Designing an antibody Fv against a Colletotrichum Cyanovirin-N domain-containing protein

The target was a Cyanovirin-N domain-containing protein from Colletotrichum: MKVSAVLALFATSAIATEFGKTCRDEHIDANTDVLTAKCDTGDGKGTLLDTSLNLNDCFGFQNNQIQYANQGHFGDVCKDCFSYRLPDPIYEIFGVFRVWMNCTCNGSPTESAINLDKTPISNKFGTLSCARG

The starting Fv, numbered sequentially along each chain, was: VH: QVQLVQSGAEVKKPGASVKVSCKASGYTITNDSMNWVRQAPGQGLEWMGWIVTMINRTNYAQKVQGRVTMTADTSTSTAYMDLRSLRSDDTAVYYCARIDLRDKDGAMKVWGQGTTVTVSS VL: DIVMTQTPLSLSVTPGQPASISCKSSQSLVDTNGNDLLYWYLQKPGQPPQLLIYKASNRDSGVPDRFSGSGSGTDFTLKISRVEAEDVGIYYCMQTLGPYITFGQGTKVEIK

Folding the sequences together gives this model.
Amino acid sequence: MKVSAVLALFATSAIATEFGKTCRDEHIDANTDVLTAKCDTGDGKGTLLDTSLNLNDCFGFQNNQIQYANQGHFGDVCKDCFSYRLPDPIYEIFGVFRVWMNCTCNGSPTESAINLDKTPISNKFGTLSCARG
Amino acid sequence: QVQLVQSGAEVKKPGASVKVSCKASGYTITNDSMNWVRQAPGQGLEWMGWIVTMINRTNYAQKVQGRVTMTADTSTSTAYMDLRSLRSDDTAVYYCARIDLRDKDGAMKVWGQGTTVTVSS
Amino acid sequence: DIVMTQTPLSLSVTPGQPASISCKSSQSLVDTNGNDLLYWYLQKPGQPPQLLIYKASNRDSGVPDRFSGSGSGTDFTLKISRVEAEDVGIYYCMQTLGPYITFGQGTKVEIK
Repeated sequence: MKVSAVLALFATSAIATEFGKTCRDEHIDANTDVLTAKCDTGDGKGTLLDTSLNLNDCFGFQNNQIQYANQGHFGDVCKDCFSYRLPDPIYEIFGVFRVWMNCTCNGSPTESAINLDKTPISNKFGTLSCARG
Repeated sequence: QVQLVQSGAEVKKPGASVKVSCKASGYTITNDSMNWVRQAPGQGLEWMGWIVTMINRTNYAQKVQGRVTMTADTSTSTAYMDLRSLRSDDTAVYYCARIDLRDKDGAMKVWGQGTTVTVSS
Repeated sequence: DIVMTQTPLSLSVTPGQPASISCKSSQSLVDTNGNDLLYWYLQKPGQPPQLLIYKASNRDSGVPDRFSGSGSGTDFTLKISRVEAEDVGIYYCMQTLGPYITFGQGTKVEIK
């Protein structure tokens, strides 16, 4: 519904899931599993804040998959993580990209990938968070 | 040394299919967008599609949609392009080209040597 | 599909002289990170294409500094400050912003 977009123009509470829509320059440090990005504060002026999020607070490794888990510490079994963008597979194919993460994990198979834009990671007024709510 | 080595030349009749292989050496293809690009004699480059190998997701150019299948076998580090219902205007050199997803440049930096496919009656 | 239009389609250059190739896209190539997803390739006779410039203006490793890319949005230029014999071939621009990757028609550069 377009009411949410109007509220974002008022910069009152632009809590955006799919953080890739409102953040740019995302990078994952393979040694620390910290995601950094520049995220829109929602002030309507295009102001970006530098922000970081330790992905070990957001994910664990279960069932041979990286999955959302509060304080999941996926980095205990997953290494060499990096991010990249792929086009959205549905009708938003014109310039709409989603942020993915690949890692090498102690699973079978060892390769693991997750669409970060389909996780609880969100941009809360320019700050990345994976807390639900 | 990172290389892509493609299968040999093919001669086919209209209506047949061709499957071109692209084997990586010096690395595994797990973190790739493997692209296929063809070039008809005397013509420019035409992108056919890509496969993101880790998630087995494909994207095909509209002109070949429905006639092409791209696959990858990460255990052998080999990508494949299968083109069906061949026509004379499918005569071309077919290249595989790697985009390394770790590399934020987004460029096709490593290319196979090309596979000539000739479709004639 | 994003249409990429190159001009000229053919260019004959005296050795040591500059060359300039234009590439225009049917829509902006700027992604959500602010990058122009525009690339330049050279295909020398009998060879696969090789990357020269990525994201409009960045030279790939090992590419001589006589090659430069510029432009943004929809209008892009590849310049060769001093053409050498080894620069002969067909130059292509390419975009990756759209879901379907597309190339320009190519510009053939010859020494004359």

All the structures and binding effects here came from computation, not from measurement.

Trial 1. In CDR-H3, VH leucine 101 was swapped to glutamine and VH arginine 102 to serine. The leucine had rested against target Tyr84 and the arginine against target Phe82. Introduced into the starting design, the pair produced a large loss in predicted binding. The variant could not be placed reliably on the target. Both aromatic rings may have lost useful cover, though the two swaps could not be judged separately.

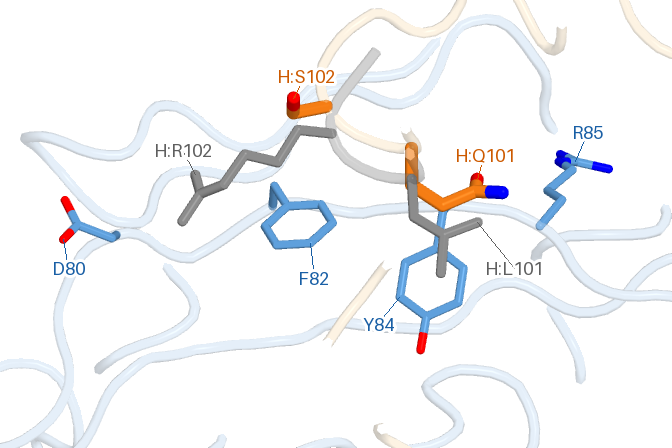
VH leucine 101 to glutamine and arginine 102 to serine, overlaid on the earlier pose, with old side chains gray, new ones orange, and target Asp80, Phe82, Tyr84 and Arg85 blue. The close-ups each come from a single predicted structure, whose polar contacts are dashed; the text follows the consensus of the predictions, so the two can differ.

Trial 2. VH threonine 30 in CDR-H1 and VL threonine 32 in CDR-L1 were both swapped to isoleucine. The first had touched target Glu111, and the second had hydrogen-bonded to target Arg85. Next to the starting design, this variant was predicted to bind about equally well, and it was not kept. VH Ile30 still touched Glu111, VL Ile32 traded the hydrogen bond for contact with target Lys21, and VH Met54 reached target Ala113. Neither threonine hydroxyl seemed essential.

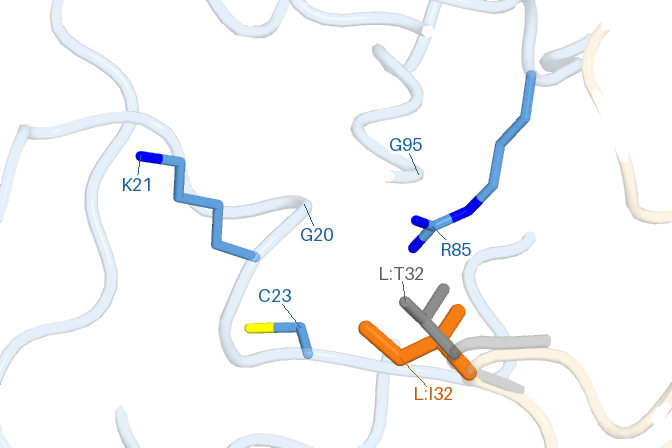
VL threonine 32 to isoleucine, shown with target Gly20, Lys21, Cys23 and Arg85.

Trial 3. VH methionine 54, which lay against target Asn102 and Glu111 from CDR-H2, was swapped to isoleucine. Predicted binding after this swap improved, making it the best design so far. VH Ile54 kept those contacts and also met target Ser112 and Ala113. A shorter, branched side chain probably fitted this strand more snugly, with less flexibility to lose on binding.

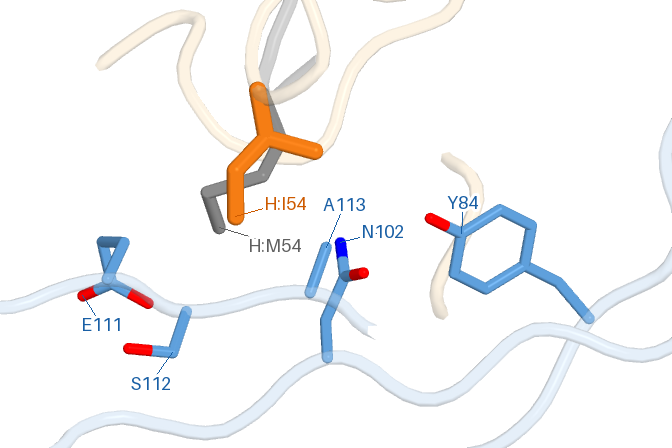
VH methionine 54 to isoleucine, shown with target Asn102, Glu111, Ser112 and Ala113.

Trial 4. VH isoleucine 55 in CDR-H2 was swapped to tryptophan, and VL leucine 97 in CDR-L3 to aspartate. The isoleucine had packed against target Trp100, while the leucine only grazed target Phe97. Introduced into the best design so far, the swaps produced a large computed loss in binding and were dropped. No dependable complex emerged. The bulky indole may have crowded Trp100, or the new charge may have been poorly suited to a spot near Phe97.

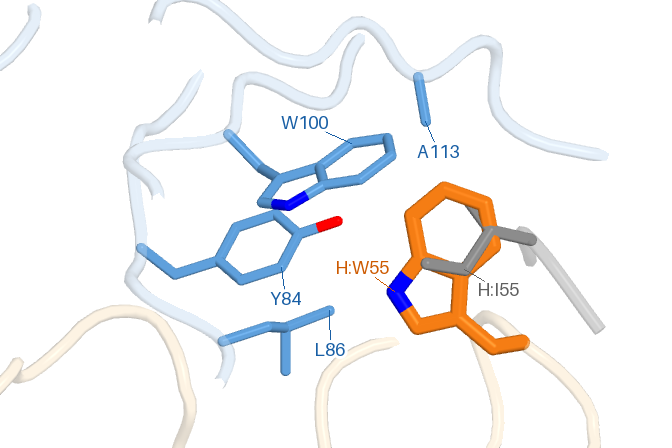
VH isoleucine 55 to tryptophan, shown with target Tyr84, Leu86 and Trp100.

Trial 5. This trial combined VH lysine 104 to arginine in CDR-H3 with VL asparagine 33 to serine in CDR-L1. The lysine had hydrogen-bonded to the backbone of target Glu26 and Ser83 and to the Ser83 side chain, and the asparagine to the backbone of target Asp25. Next to the best design so far, the variant was predicted to bind about as well, and was set aside. VH Arg104 held only the Glu26 bond, VL Ser33 made just glancing contact, and VL Pro99 picked up target Ile93. The lost bonds were perhaps worth little, or were offset by that packing.

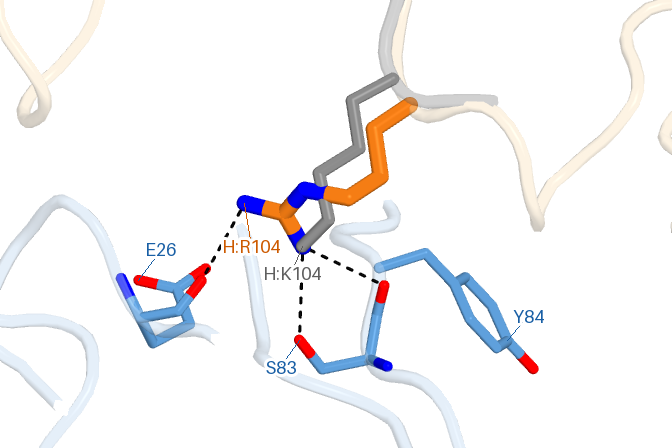
VH lysine 104 to arginine, shown with target Glu26, Ser83 and Tyr84.

Trial 6. VH leucine 101 was swapped to isoleucine and VH arginine 102 to glycine. The leucine had sat on target Tyr84, while the arginine covered target Phe82 and, in this model, formed a salt bridge with target Asp80. Modelled binding deteriorated sharply, and neither swap was kept. No trustworthy pose was found. Glycine removes both charge and packing surface and can loosen a loop, a plausible cause, although the isoleucine may have contributed.

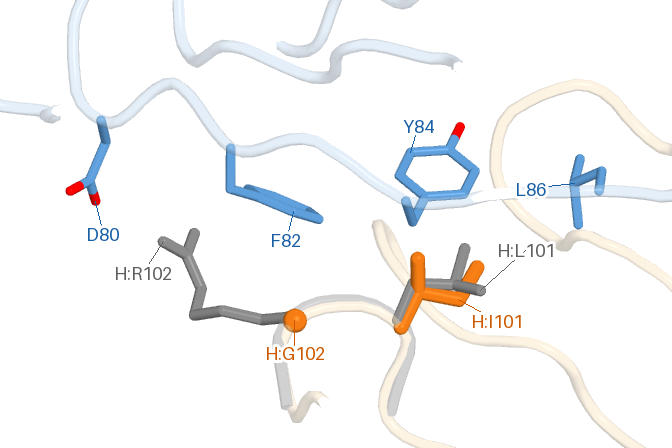
VH leucine 101 to isoleucine and arginine 102 to glycine, overlaid on the earlier pose with target Asp80, Phe82 and Tyr84.

Trial 7. VH asparagine 31 in CDR-H1 was swapped to tyrosine, and VH arginine 57 in CDR-H2 to tryptophan. The asparagine had touched target Phe82 and hydrogen-bonded to target Asn102, and the arginine had leaned on target Pro89. Introduced into the best design so far, they produced no net change in predicted binding and were left out. VH Tyr31 lay against Phe82 and Asn102 and bonded to target Thr104, while VH Trp57 spread over target Leu86, Pro87 and Pro89. VL Leu37 reached target Phe97, but VL Asn33 lost its bond to target Asp25. Gains and losses may have cancelled.

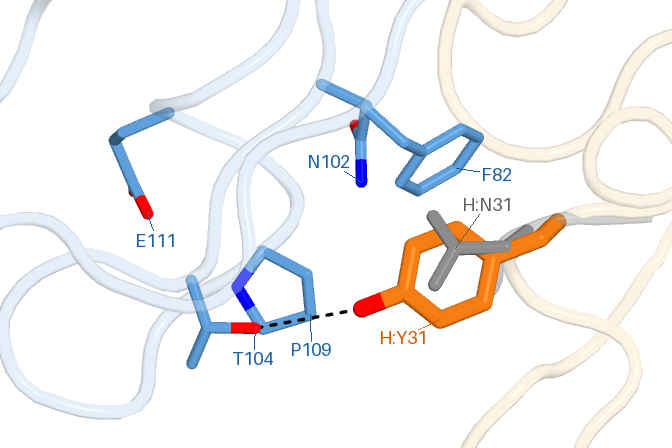
VH asparagine 31 to tyrosine, shown with target Phe82, Asn102 and Thr104.

Trial 8. VH leucine 101, the partner of target Tyr84, was swapped to valine, and VL threonine 32, bonded to target Arg85, to tyrosine. Next to the best design so far, the variant was predicted to bind far worse and was discarded. VH Val101 still met Tyr84, VL Tyr32 lay against target Arg85 and Phe97, and VH Arg102 gained a salt bridge to target Glu111. However, VH Asn31 came off target Phe82, VH Arg57 left target Pro89, and VH Lys104 lost its bond to the target Ser83 side chain. Such scattered changes suggested that one or both swaps had shifted the Fv.

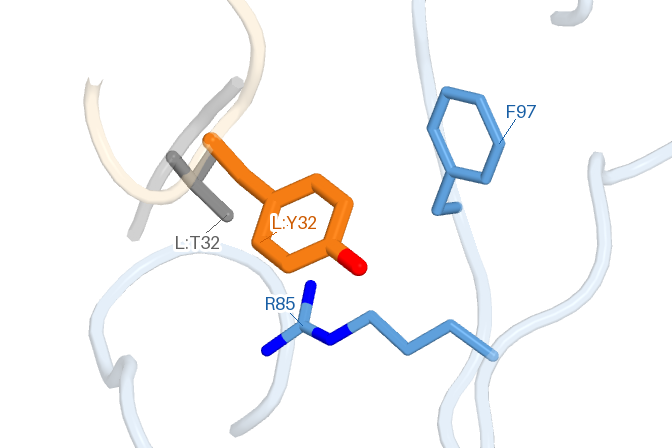
VL threonine 32 to tyrosine, shown with target Arg85 and Phe97.

Trial 9. VH asparagine 31, which touched target Phe82 and hydrogen-bonded to target Asn102, was swapped to histidine. Computed binding deteriorated, so the asparagine stayed. VH His31 kept Phe82 but touched and bonded to target Glu111 in place of Asn102. Contact with Asn102 may have been what mattered, since the tyrosine in trial 7 preserved it, albeit alongside another swap.

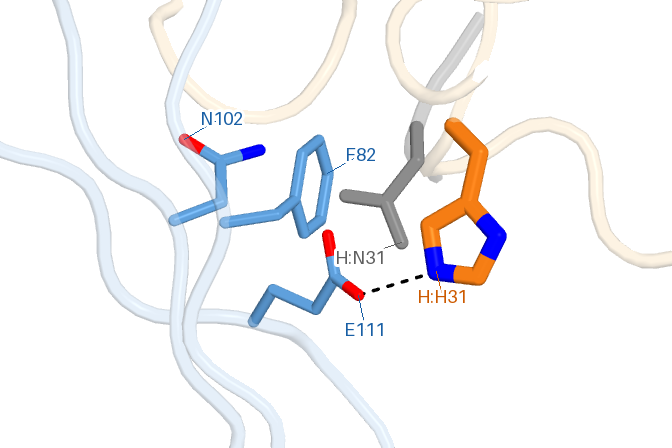
VH asparagine 31 to histidine, shown with target Phe82, Asn102 and Glu111.

Trial 10. VL threonine 32, hydrogen-bonded to target Arg85, was swapped to isoleucine on its own. In the best design so far, this produced no net change in expected binding and was not adopted. VL Ile32 only brushed Arg85 and the target stretch around Lys21, while VH Leu101 gained contact with target Phe82. As in trial 2, the hydrogen bond appeared dispensable.

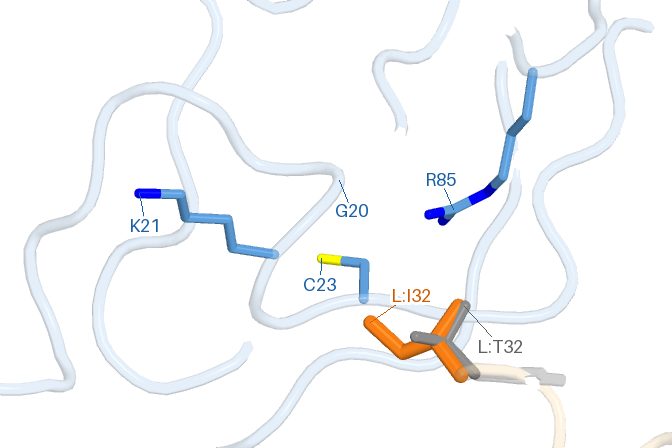
VL threonine 32 to isoleucine, drawn with target Gly20, Lys21, Cys23 and Arg85.

Trial 11. VH isoleucine 54 was swapped back to methionine, and VH arginine 57 to methionine. The isoleucine had covered target Asn102 and Glu111 through Ala113, and the arginine target Pro89. Next to the best design so far, the variant was modelled to bind about equally well and did not replace it. VH Met54 touched target Asn102 and Thr110, and VH Met57 touched target Pro89 and Trp100. Given trial 3, a benefit at position 57 may have balanced a cost at 54.

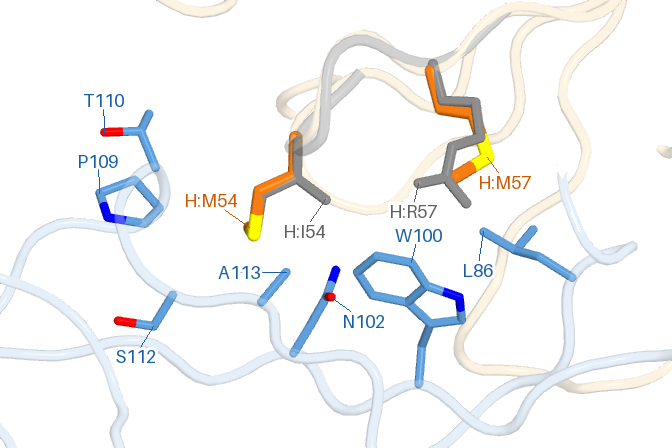
VH isoleucine 54 to methionine and arginine 57 to methionine, shown with target Leu86, Trp100, Asn102 and Thr110.

Trial 12. VH arginine 102, which paired with target Asp80 and lay across target Phe82, was swapped to leucine. Predicted binding after this single swap deteriorated severely, and the arginine was retained. The variant had no reliable placement, so its contacts were unknown. A hydrophobic side chain was apparently not enough here, which pointed to the arginine's charge, reach or flat guanidinium group.

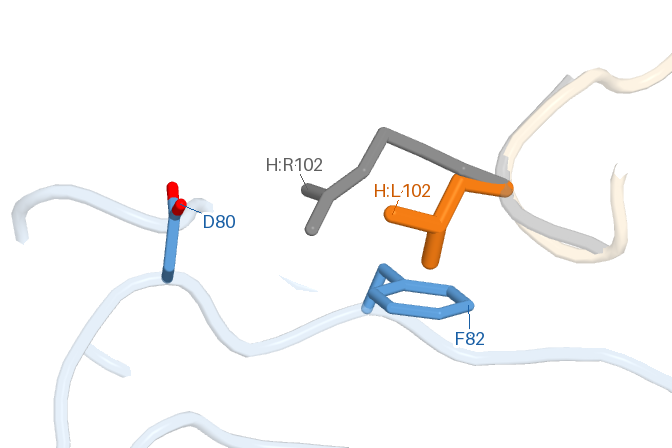
VH arginine 102 to leucine, overlaid on the earlier pose with target Asp80 and Phe82.

Trial 13. VH arginine 102 was swapped to tyrosine, and VL leucine 97 to phenylalanine. The arginine had engaged target Asp80 and Phe82, and the leucine had skimmed target Phe97. Introduced into the best design so far, the pair produced a large predicted loss in binding and was rejected. The pose was again too uncertain to read. An aromatic ring seemed no substitute for the cation, although the VL swap could have shared the blame.

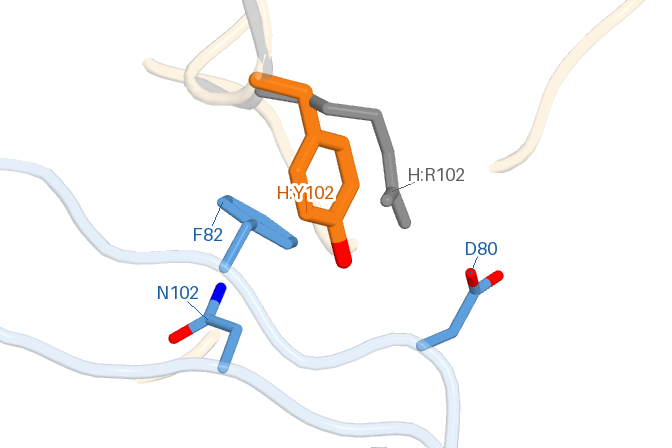
VH arginine 102 to tyrosine, overlaid on the earlier pose with target Asp80, Phe82 and Asn102.

Trial 14. VH arginine 57, resting on target Pro89, was swapped to methionine, and VL tyrosine 100, a CDR-L3 residue without a lasting target contact, to arginine. Next to the best design so far, this variant was predicted to bind better, and both swaps were carried forward. VH Met57 settled against target Leu86 and Trp100, VL Arg100 formed a salt bridge with Glu92 in a target helix, and VL Pro99 gained target Pro87. Matching a nonpolar patch with methionine and an acid with arginine could both have helped, but neither was tested alone.

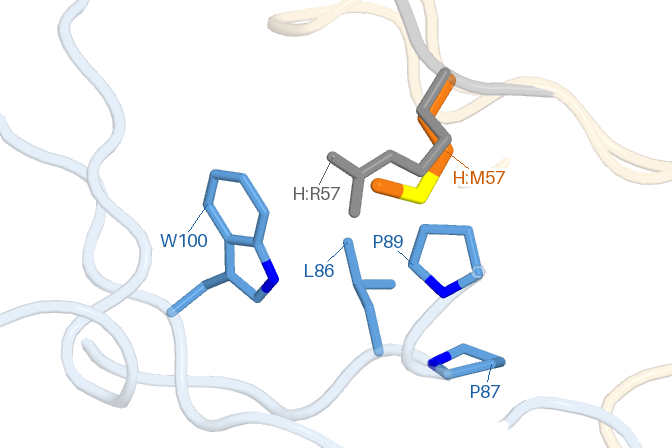
VH arginine 57 to methionine, shown with target Leu86, Pro87, Pro89 and Trp100.

Trial 15. VH threonine 30 and VL proline 99, in CDR-L3, were each swapped to valine. The threonine had touched target Glu111, and the proline target Pro87 and Glu92. Computed binding improved, and this became the best design so far. The valines met the same residues as their predecessors, so the contacts did not explain the gain or show which swap supplied it.

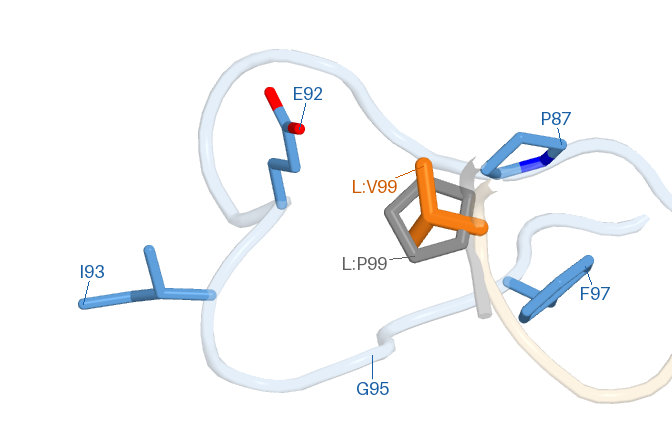
VL proline 99 to valine, shown with target Pro87, Glu92 and Ile93.

Trial 16. VH isoleucine 54 was swapped to methionine, and VL leucine 97 to arginine. The isoleucine had covered target Asn102 and Glu111 through Ala113, while the leucine hardly reached target Phe97. Introduced into the best design so far, the swaps produced a loss in predicted binding and were not kept. VH Met54 held Asn102 but moved toward target Pro109 and Thr110, and VL Arg97 only grazed target Gly95 and Phe97. Lost strand packing was a likely cause, in line with trial 3, though the arginine may also have cost something.

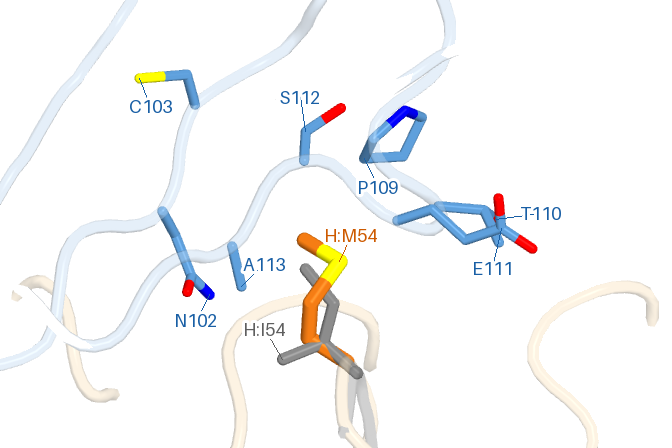
VH isoleucine 54 to methionine, shown with target Asn102 and Pro109 through Ala113.

The best design overall came from trial 15: VH: QVQLVQSGAEVKKPGASVKVSCKASGYTIVNDSMNWVRQAPGQGLEWMGWIVTIINMTNYAQKVQGRVTMTADTSTSTAYMDLRSLRSDDTAVYYCARIDLRDKDGAMKVWGQGTTVTVSS VL: DIVMTQTPLSLSVTPGQPASISCKSSQSLVDTNGNDLLYWYLQKPGQPPQLLIYKASNRDSGVPDRFSGSGSGTDFTLKISRVEAEDVGIYYCMQTLGVRITFGQGTKVEIK

It carried VH Val30, Ile54 and Met57 with VL Val99 and Arg100. It was predicted to bind far better than the starting Fv, and its interface was modelled with confidence.

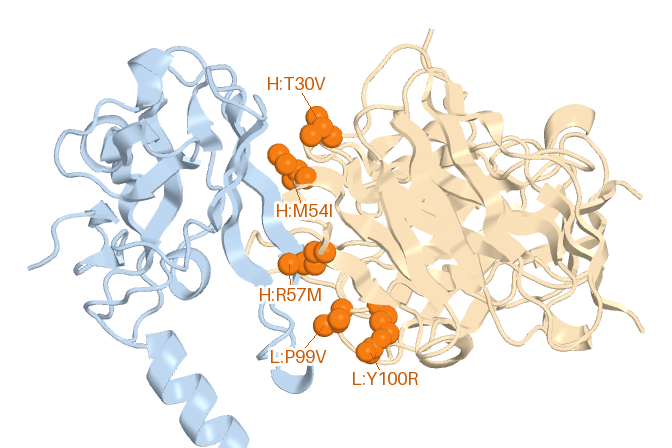
The whole final complex, with the target pale blue, the binder pale orange and the side chains that differ from the start as orange spheres.

Against this target, the predictions favored a binder that covered the strand running from target Phe82 to Pro87. The clearest preference was for arginine at VH 102, on target Phe82, although its salt bridge to target Asp80 appeared only in some models and was absent from the final one. VH Leu101 on target Tyr84 and VH Ile55 on target Trp100 also looked worth keeping, though they were only changed in pairs. VH Trp50 and Val52 covered target Pro87 and Leu86 and were never varied.

Around that core, the models preferred asparagine to histidine at VH 31, facing target Asn102, and branched isoleucine to methionine at VH 54. They favored methionine at VH 57 together with an arginine at VL 100 facing target Glu92, and of those only the arginine kept a clear contact in the final model. Valines at VH 30 and VL 99 were likewise favored as a pair. Hydrogen bonds from VL 32, VL 33 and VH 104 seemed more negotiable.

The predictions argued most strongly against replacing VH Arg102. They also disfavored, with the blame unresolved, variants carrying tryptophan at VH 55, tyrosine at VL 32, or a charged or aromatic residue at VL 97.